How does a binder grip a surface that mixes greasy side chains, exposed backbone and charge? That is the problem posed by this site on the UPF0235 protein DRQ04_00630, where a strand and an acidic loop lie beside a helix. Nonpolar groups gain from being covered, while polar groups need new partners for the water they give up.

Target sequence: MESVIRFRVKPGAGRNRVLGVDELGIVHVEIKEPPQKGKANRELIRFLARLTGIDREKIRIKSGLTSRDKRIAFEGADRETVLSRIIG

The binder is a nanobody, which starts as: EVQLQASGGGFVQPGGSLRLSCAASGSLFSLLPMGWFRQAPGKEREFVSAIGRNSGGTSYYADSVKGRFTISRDNSKNTVYLQMNSLRAEDTATYYCAPAIRPDDEWKPLYWGQGTQVTVSS

The two are predicted to dock like this:
Amino acid sequence: MESVIRFRVKPGAGRNRVLGVDELGIVHVEIKEPPQKGKANRELIRFLARLTGIDREKIRIKSGLTSRDKRIAFEGADRETVLSRIIG
Amino acid sequence: EVQLQASGGGFVQPGGSLRLSCAASGSLFSLLPMGWFRQAPGKEREFVSAIGRNSGGTSYYADSVKGRFTISRDNSKNTVYLQMNSLRAEDTATYYCAPAIRPDDEWKPLYWGQGTQVTVSS
Repeated sequence: MESVIRFRVKPGAGRNRVLGVDELGIVHVEIKEPPQKGKANRELIRFLARLTGIDREKIRIKSGLTSRDKRIAFEGADRETVLSRIIG
Repeated sequence: EVQLQASGGGFVQPGGSLRLSCAASGSLFSLLPMGWFRQAPGKEREFVSAIGRNSGGTSYYADSVKGRFTISRDNSKNTVYLQMNSLRAEDTATYYCAPAIRPDDEWKPLYWGQGTQVTVSS
């Protein structure tokens, strides 16, 4: 089982922070690492793993590798569970 | 984790009023849309009302409660309110607050806290 959640990412922000969740369920985040050389994407996955407790290898960017708008898959948890862990 | 505690329920006659409160713990309350849902015995849980996360956020209501219920929020107190006026017997239910989203135009809770019982009876 896998859930896909939409993210809006601001890279190079100097810190990792959840800015909020809008009514469409899009999670808005700041990521400290710059977008170049995949740094922001790797840091984003690390940050989400820490927030959700889901192993990094079970979190994958399904679309938007070079875009601020990303769809990210989480194995082994439903959308509601993942979102609740991100906002907890 | 965000913990949610709904309160303010009680026993009231038809036509009466109650004000529900939902206190939230957690650092992200002001960054979440919030909603009220209810469940009557033997029925499925249904959407009552929601409010957007921004100051002055848009309010949403189920058709069955429009004009009678008003949702509001105070982000400085991490609290959401539901003012319920002109209560009817069919409003009898356990009321729950929750962070809520509508990815498919249906409001869905992300998770539940404990609810508060509202009983409207003559």

Numbering runs sequentially along each chain, without antibody conventions. All structures and binding effects here are computed, and none has been tested by experiment. Each step makes one swap in the current lead, the best design so far.

## Step 1: R53H

The binder's R53, in CDR2, only grazes target residues L19 to D22. How does R53H change binding?

Prediction: It leaves binding about as is. Histidine finds no steady contact, though the binder's L110 picks up target E80. Arginine probably contributes little here, and the swap is not kept.

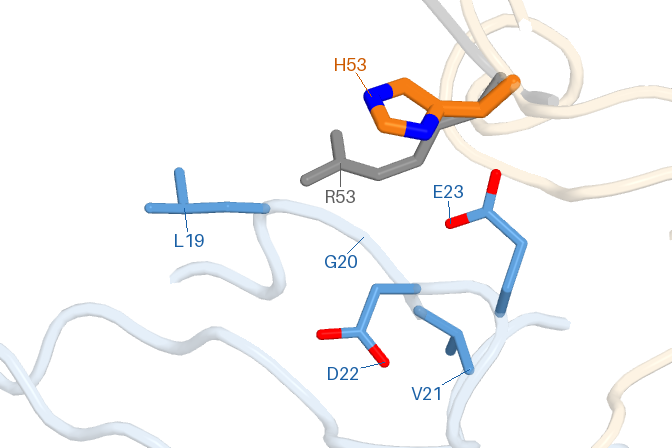
R53H near target L19 to E23, with the old side chain gray, the new one orange and target residues blue. Dashes in these pictures mark polar contacts in a single prediction; a bond that most other predictions lack is treated as absent in the text.

## Step 2: P33M

P33, in the binder's CDR1, rests against target E23. Should P33M go into affinity maturation?

Prediction: No; it seems to undermine binding. The variant has no reliable modelled pose. Proline's compact, rigid ring may suit this spot better than a long, flexible chain.

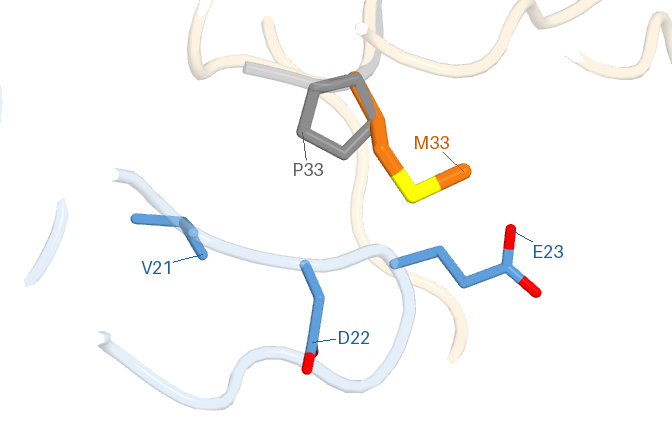
P33M laid onto the earlier pose, by target V21, D22 and E23.

## Step 3: L32V

L32, in CDR1, touches target V21 and I87. Is the L32V variant a stronger or weaker binder than the current lead?

Prediction: A stronger binder, and the new lead. Valine keeps both contacts, while the binder's P33 reaches target D22 and its L110 reaches E80. The shorter side chain may let the surfaces settle closer, despite bringing binder K108 near the like-charged target R79.

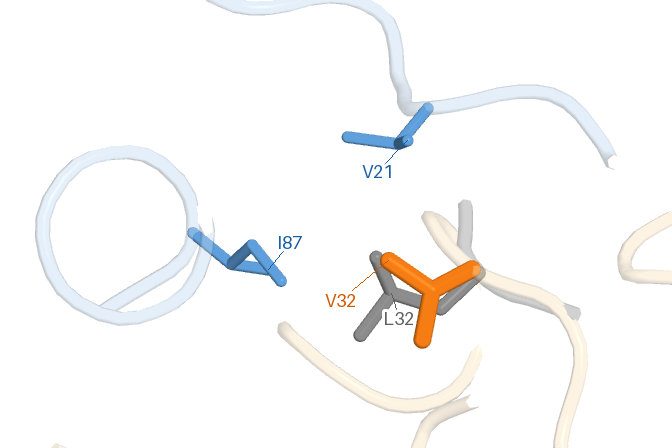
L32V beside target V21 and I87.

## Step 4: L31I

L31, in CDR1, lies against target L19 and G20 and shares a backbone hydrogen bond with V21. Is L31I worth synthesizing for tighter binding?

Prediction: Probably not; binding looks unchanged, so the lead stands. Isoleucine keeps all these contacts, as might be expected of a similarly sized nonpolar residue.

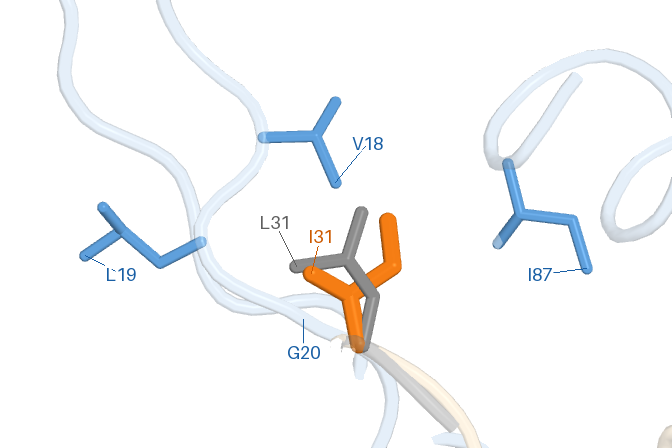
L31I among target V18, L19, G20 and I87.

## Step 5: P103Q

P103, in CDR3, leans on target R79. Is binding worse or better with P103Q?

Prediction: Worse. Glutamine hydrogen-bonds to R79 and binder K108 is no longer close to that arginine, but binder L110 loses target E80. An exposed hydrogen bond may not repay the loss of proline's hold on the loop's shape.

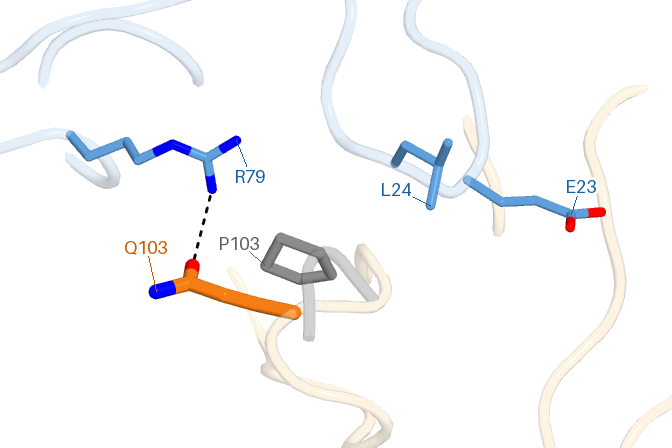
P103Q near target E23, L24 and R79.

## Step 6: P103F

The current lead still has P103 against target R79. What does P103F do to binding?

Prediction: It erodes binding sharply, and no dependable pose emerges. With polar and aromatic replacements both faring badly, the likely need is for proline's small size or rigidity.

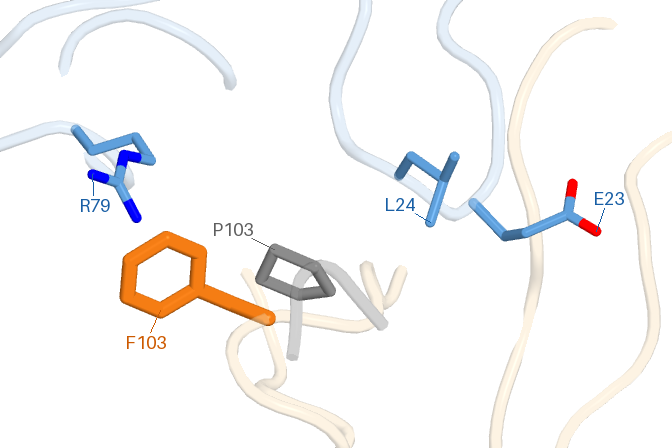
P103F near target E23, L24 and R79.

## Step 7: L28W

L28, in CDR1, meets I87 on the target's helix. Does L28W belong in affinity maturation?

Prediction: Yes; it seems to boost binding, and it joins L32V in the lead. Tryptophan touches the same I87, and its broad ring plausibly covers more of that nonpolar side chain.

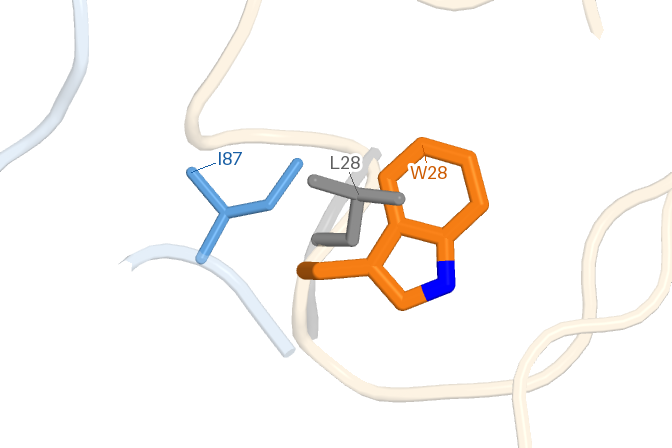
L28W beside target I87.

## Step 8: R102P

R102, in CDR3, engages target E23 through a backbone hydrogen bond, close packing and a salt bridge. Does R102P make a stronger binder or a weaker one?

Prediction: A much weaker one, with no trustworthy pose. Proline has neither a positive charge nor a backbone NH, and it restricts the loop. Any of these could matter, and this swap cannot separate them.

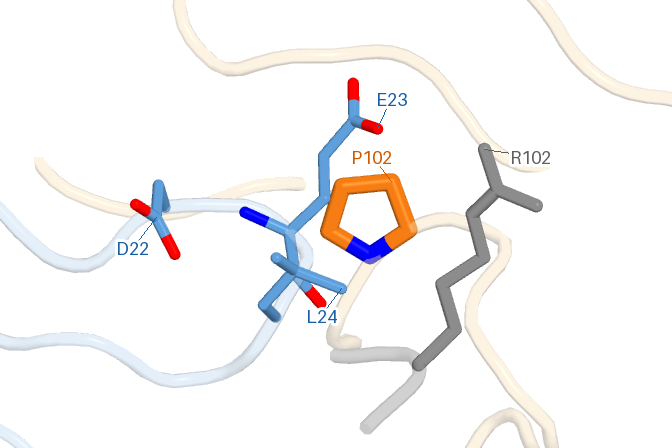
R102P laid onto the earlier pose, by target D22, E23 and L24.

## Step 9: R53F

In the current lead, binder R53 hydrogen-bonds to the backbone of target L19 and touches G20. Is R53F worth making for a tighter grip?

Prediction: No, it probably binds worse. The ring lies against target V21 and D22 and cannot supply the hydrogen bond. Since histidine was tolerated in an earlier lead, the trouble may be a wholly nonpolar group beside backbone and an acid.

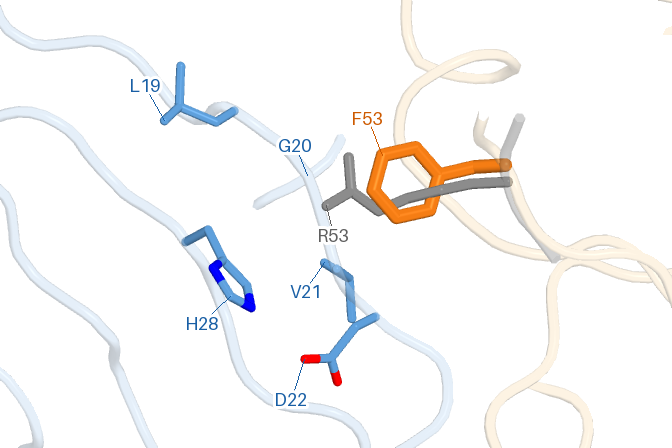
R53F near target L19 to D22 and H28.

## Step 10: L31K

Binder L31 now touches target G20 and keeps its backbone bond to V21. Is binding worse or better with L31K?

Prediction: Neither; it is essentially unchanged, and leucine stays. Lysine preserves both contacts, touches target L19 and hydrogen-bonds to the backbone of V18. This position seems to work mainly through its backbone, which would explain why three side chains serve about equally.

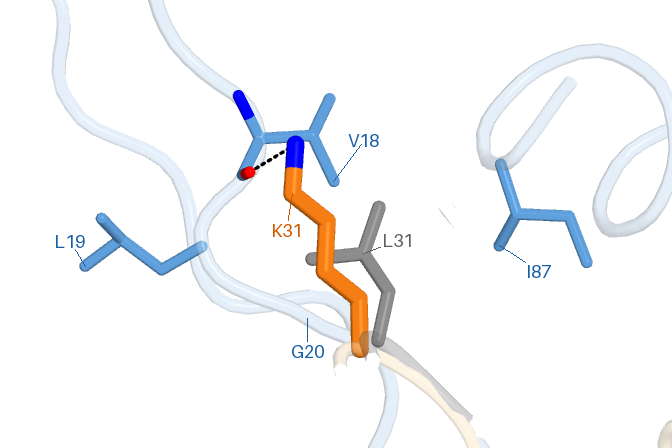
L31K among target V18, L19, G20 and I87.

## Step 11: V32F

The binder's V32 sits against target I87. How does V32F affect binding?

Prediction: It erodes binding. Phenylalanine reaches both V21 and I87 on the target, but binder P33 loses D22 and binder P103 loses R79. The ring may wedge the surfaces apart, consistent with valine also outperforming leucine.

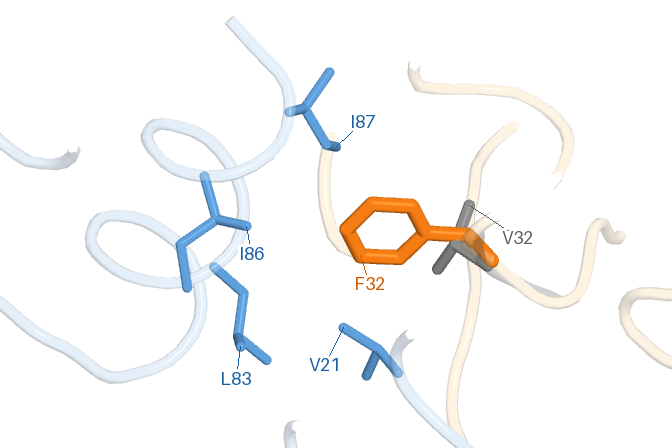
V32F among target V21, L83, I86 and I87.

## Step 12: L110T

L110, in CDR3, covers E80 and L83 on the target's helix. Should L110T advance to affinity maturation?

Prediction: No; it seems to undermine binding severely, and modelling yields no convincing pose. Threonine is shorter and more polar, so it probably cannot cover L83 as leucine does.

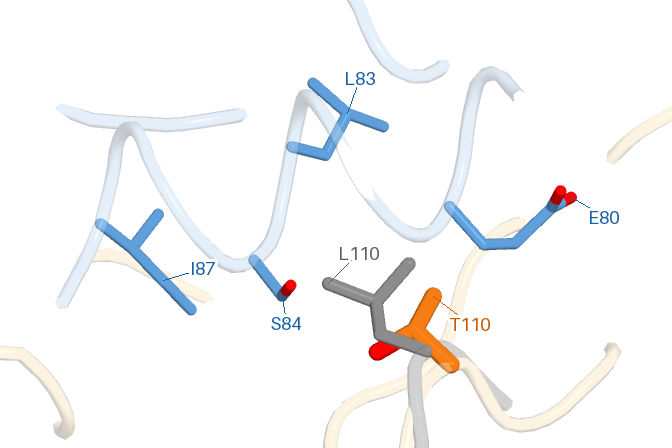
L110T laid onto the earlier pose, by target E80, L83, S84 and I87.

## Step 13: I101F

I101, in CDR3, nestles against target G25. Is the I101F variant stronger or weaker than the current lead?

Prediction: Weaker. The ring keeps G25 and adds target V21, which binder V32 also reaches. However, binder Y60 loses target E23 and binder P103 loses R79, suggesting that the extra bulk shifts the fit.

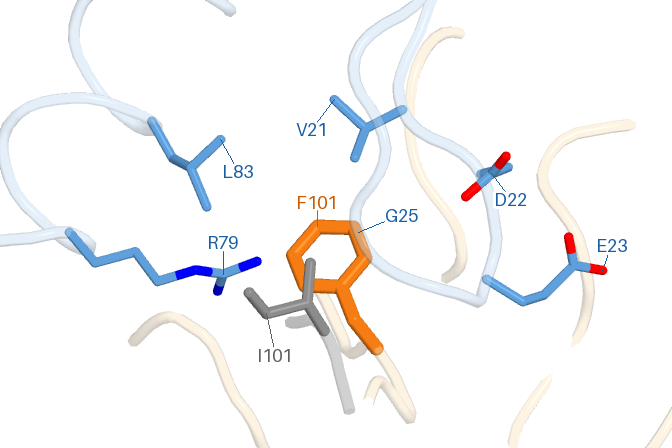
I101F among target V21, D22, E23, G25, R79 and L83.

## Step 14: Y111L

Y111, in CDR3, rests on target S84. Is Y111L worth synthesizing if the goal is tighter binding?

Prediction: Yes, likely worth it, and it enters the lead alongside L28W and L32V. Leucine only brushes S84, so the contacts do not explain the gain. An effect on the binder's own loop is one possibility.

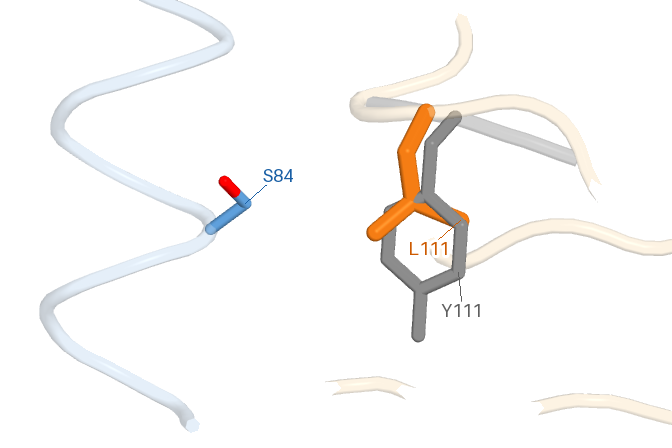
Y111L beside target S84.

## Step 15: P33K

Binder P33 contacts the target's acidic D22 and E23. Is binding worse or better with P33K?

Prediction: Far worse, with no credible pose. A positive charge looks apt beside two acids, but lysine, like methionine, is long and flexible. Shape probably counts for more than charge here.

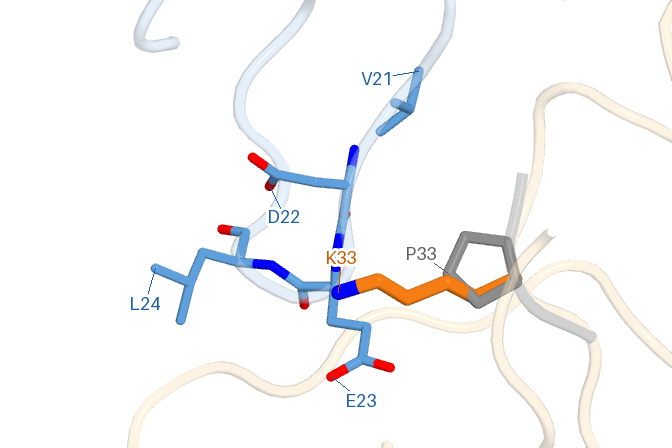
P33K laid onto the earlier pose, by target V21 to L24.

## Step 16: G52K

G52, in CDR2, makes only glancing contact with target E23. How does G52K alter binding?

Prediction: It erodes binding badly. Lysine presses against E23 and forms a salt bridge, and binder R53 gains a hydrogen bond to the backbone of target V21. Yet binder Y60 loses both its hydrogen bond and its packing with E23. Lysine apparently displaces an established partner, and the loop may also need glycine's flexibility.

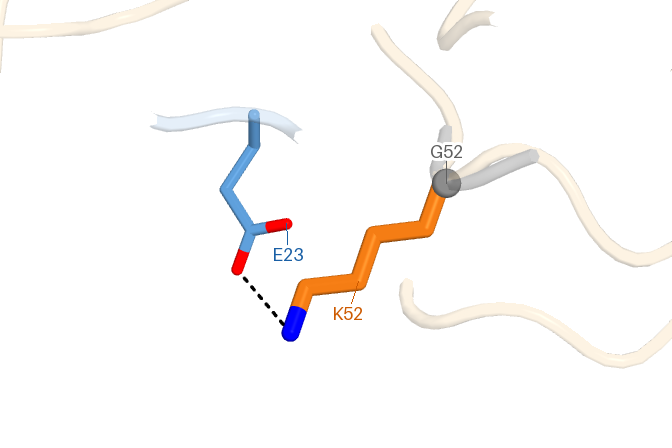
G52K beside target E23.

## Step 17: L111N

The binder's L111 scarcely reaches target S84. Should L111N go into affinity maturation?

Prediction: No; it seems to weaken binding. Asparagine's contact with S84 is just as faint, so the interface offers no clear reason. A nonpolar residue may support this end of CDR3 better.

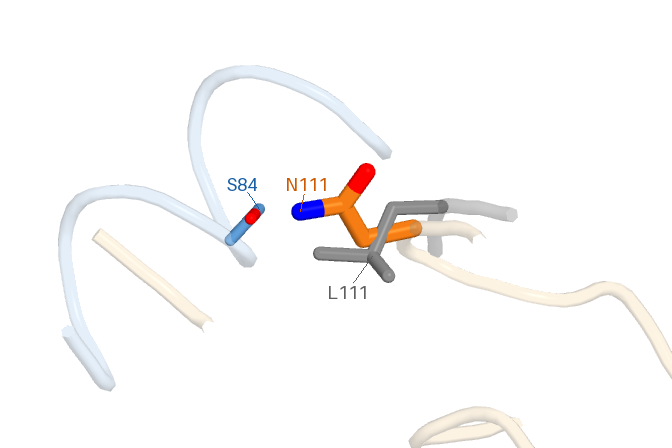
L111N beside target S84.

## Step 18: L110F

Binder L110 still lies across target E80 and L83. Does L110F give a stronger binder or a weaker one?

Prediction: Neither; it binds about equivalently and is not adopted. Phenylalanine keeps both contacts and adds target I87, and binder V32 gains V21, but binder P99 loses I87. The ring seems to redistribute nonpolar contact without improving it.

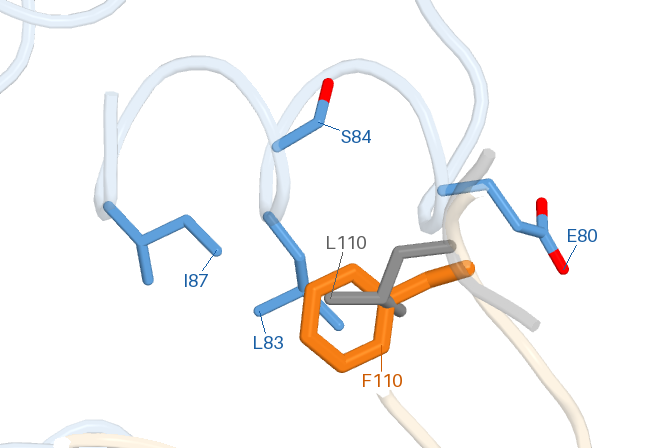
L110F among target E80, L83, S84 and I87.

## What does this target want from a binder?

The best design carries L28W+L32V+Y111L. It is predicted to bind far better than the start, with moderate confidence in the modelled interface.

Final sequence: EVQLQASGGGFVQPGGSLRLSCAASGSWFSLVPMGWFRQAPGKEREFVSAIGRNSGGTSYYADSVKGRFTISRDNSKNTVYLQMNSLRAEDTATYYCAPAIRPDDEWKPLLWGQGTQVTVSS

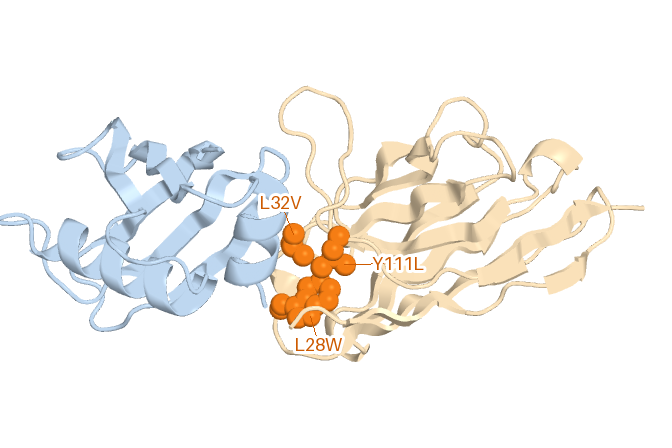
The final complex, with the target pale blue, the binder pale orange and the changed side chains as orange spheres.

On the target's helix, the predictions favor nonpolar cover sized to each spot. Binder V2, W28, V32 and P99 gather around target I87, with a broad ring preferred at 28 and a small branched residue at 32. Binder position 110 needs a sizeable hydrophobe, leucine or phenylalanine, over target E80 and L83. Leucine does best among those tried at 111, for unclear reasons.

Along the strand and loop, they favor keeping the backbone hydrogen bonds from binder 31 to target V21 and from binder 102 to target E23. The side chain at 31 can vary, and 53 seems to prefer some polarity. Binder P33, Y60 and W107 also surround E23, while I101 fits against target G25 and P103 against R79.

The predictions argue against replacing the binder's prolines at 33 and 103, putting proline at 102, placing phenylalanine at 32, 53 or 101, or using a small polar residue at 110 or 111. They also disfavor lysine at 33 or 52, however inviting the nearby acids look. A new contact appears to be worth little when it disturbs those already in place.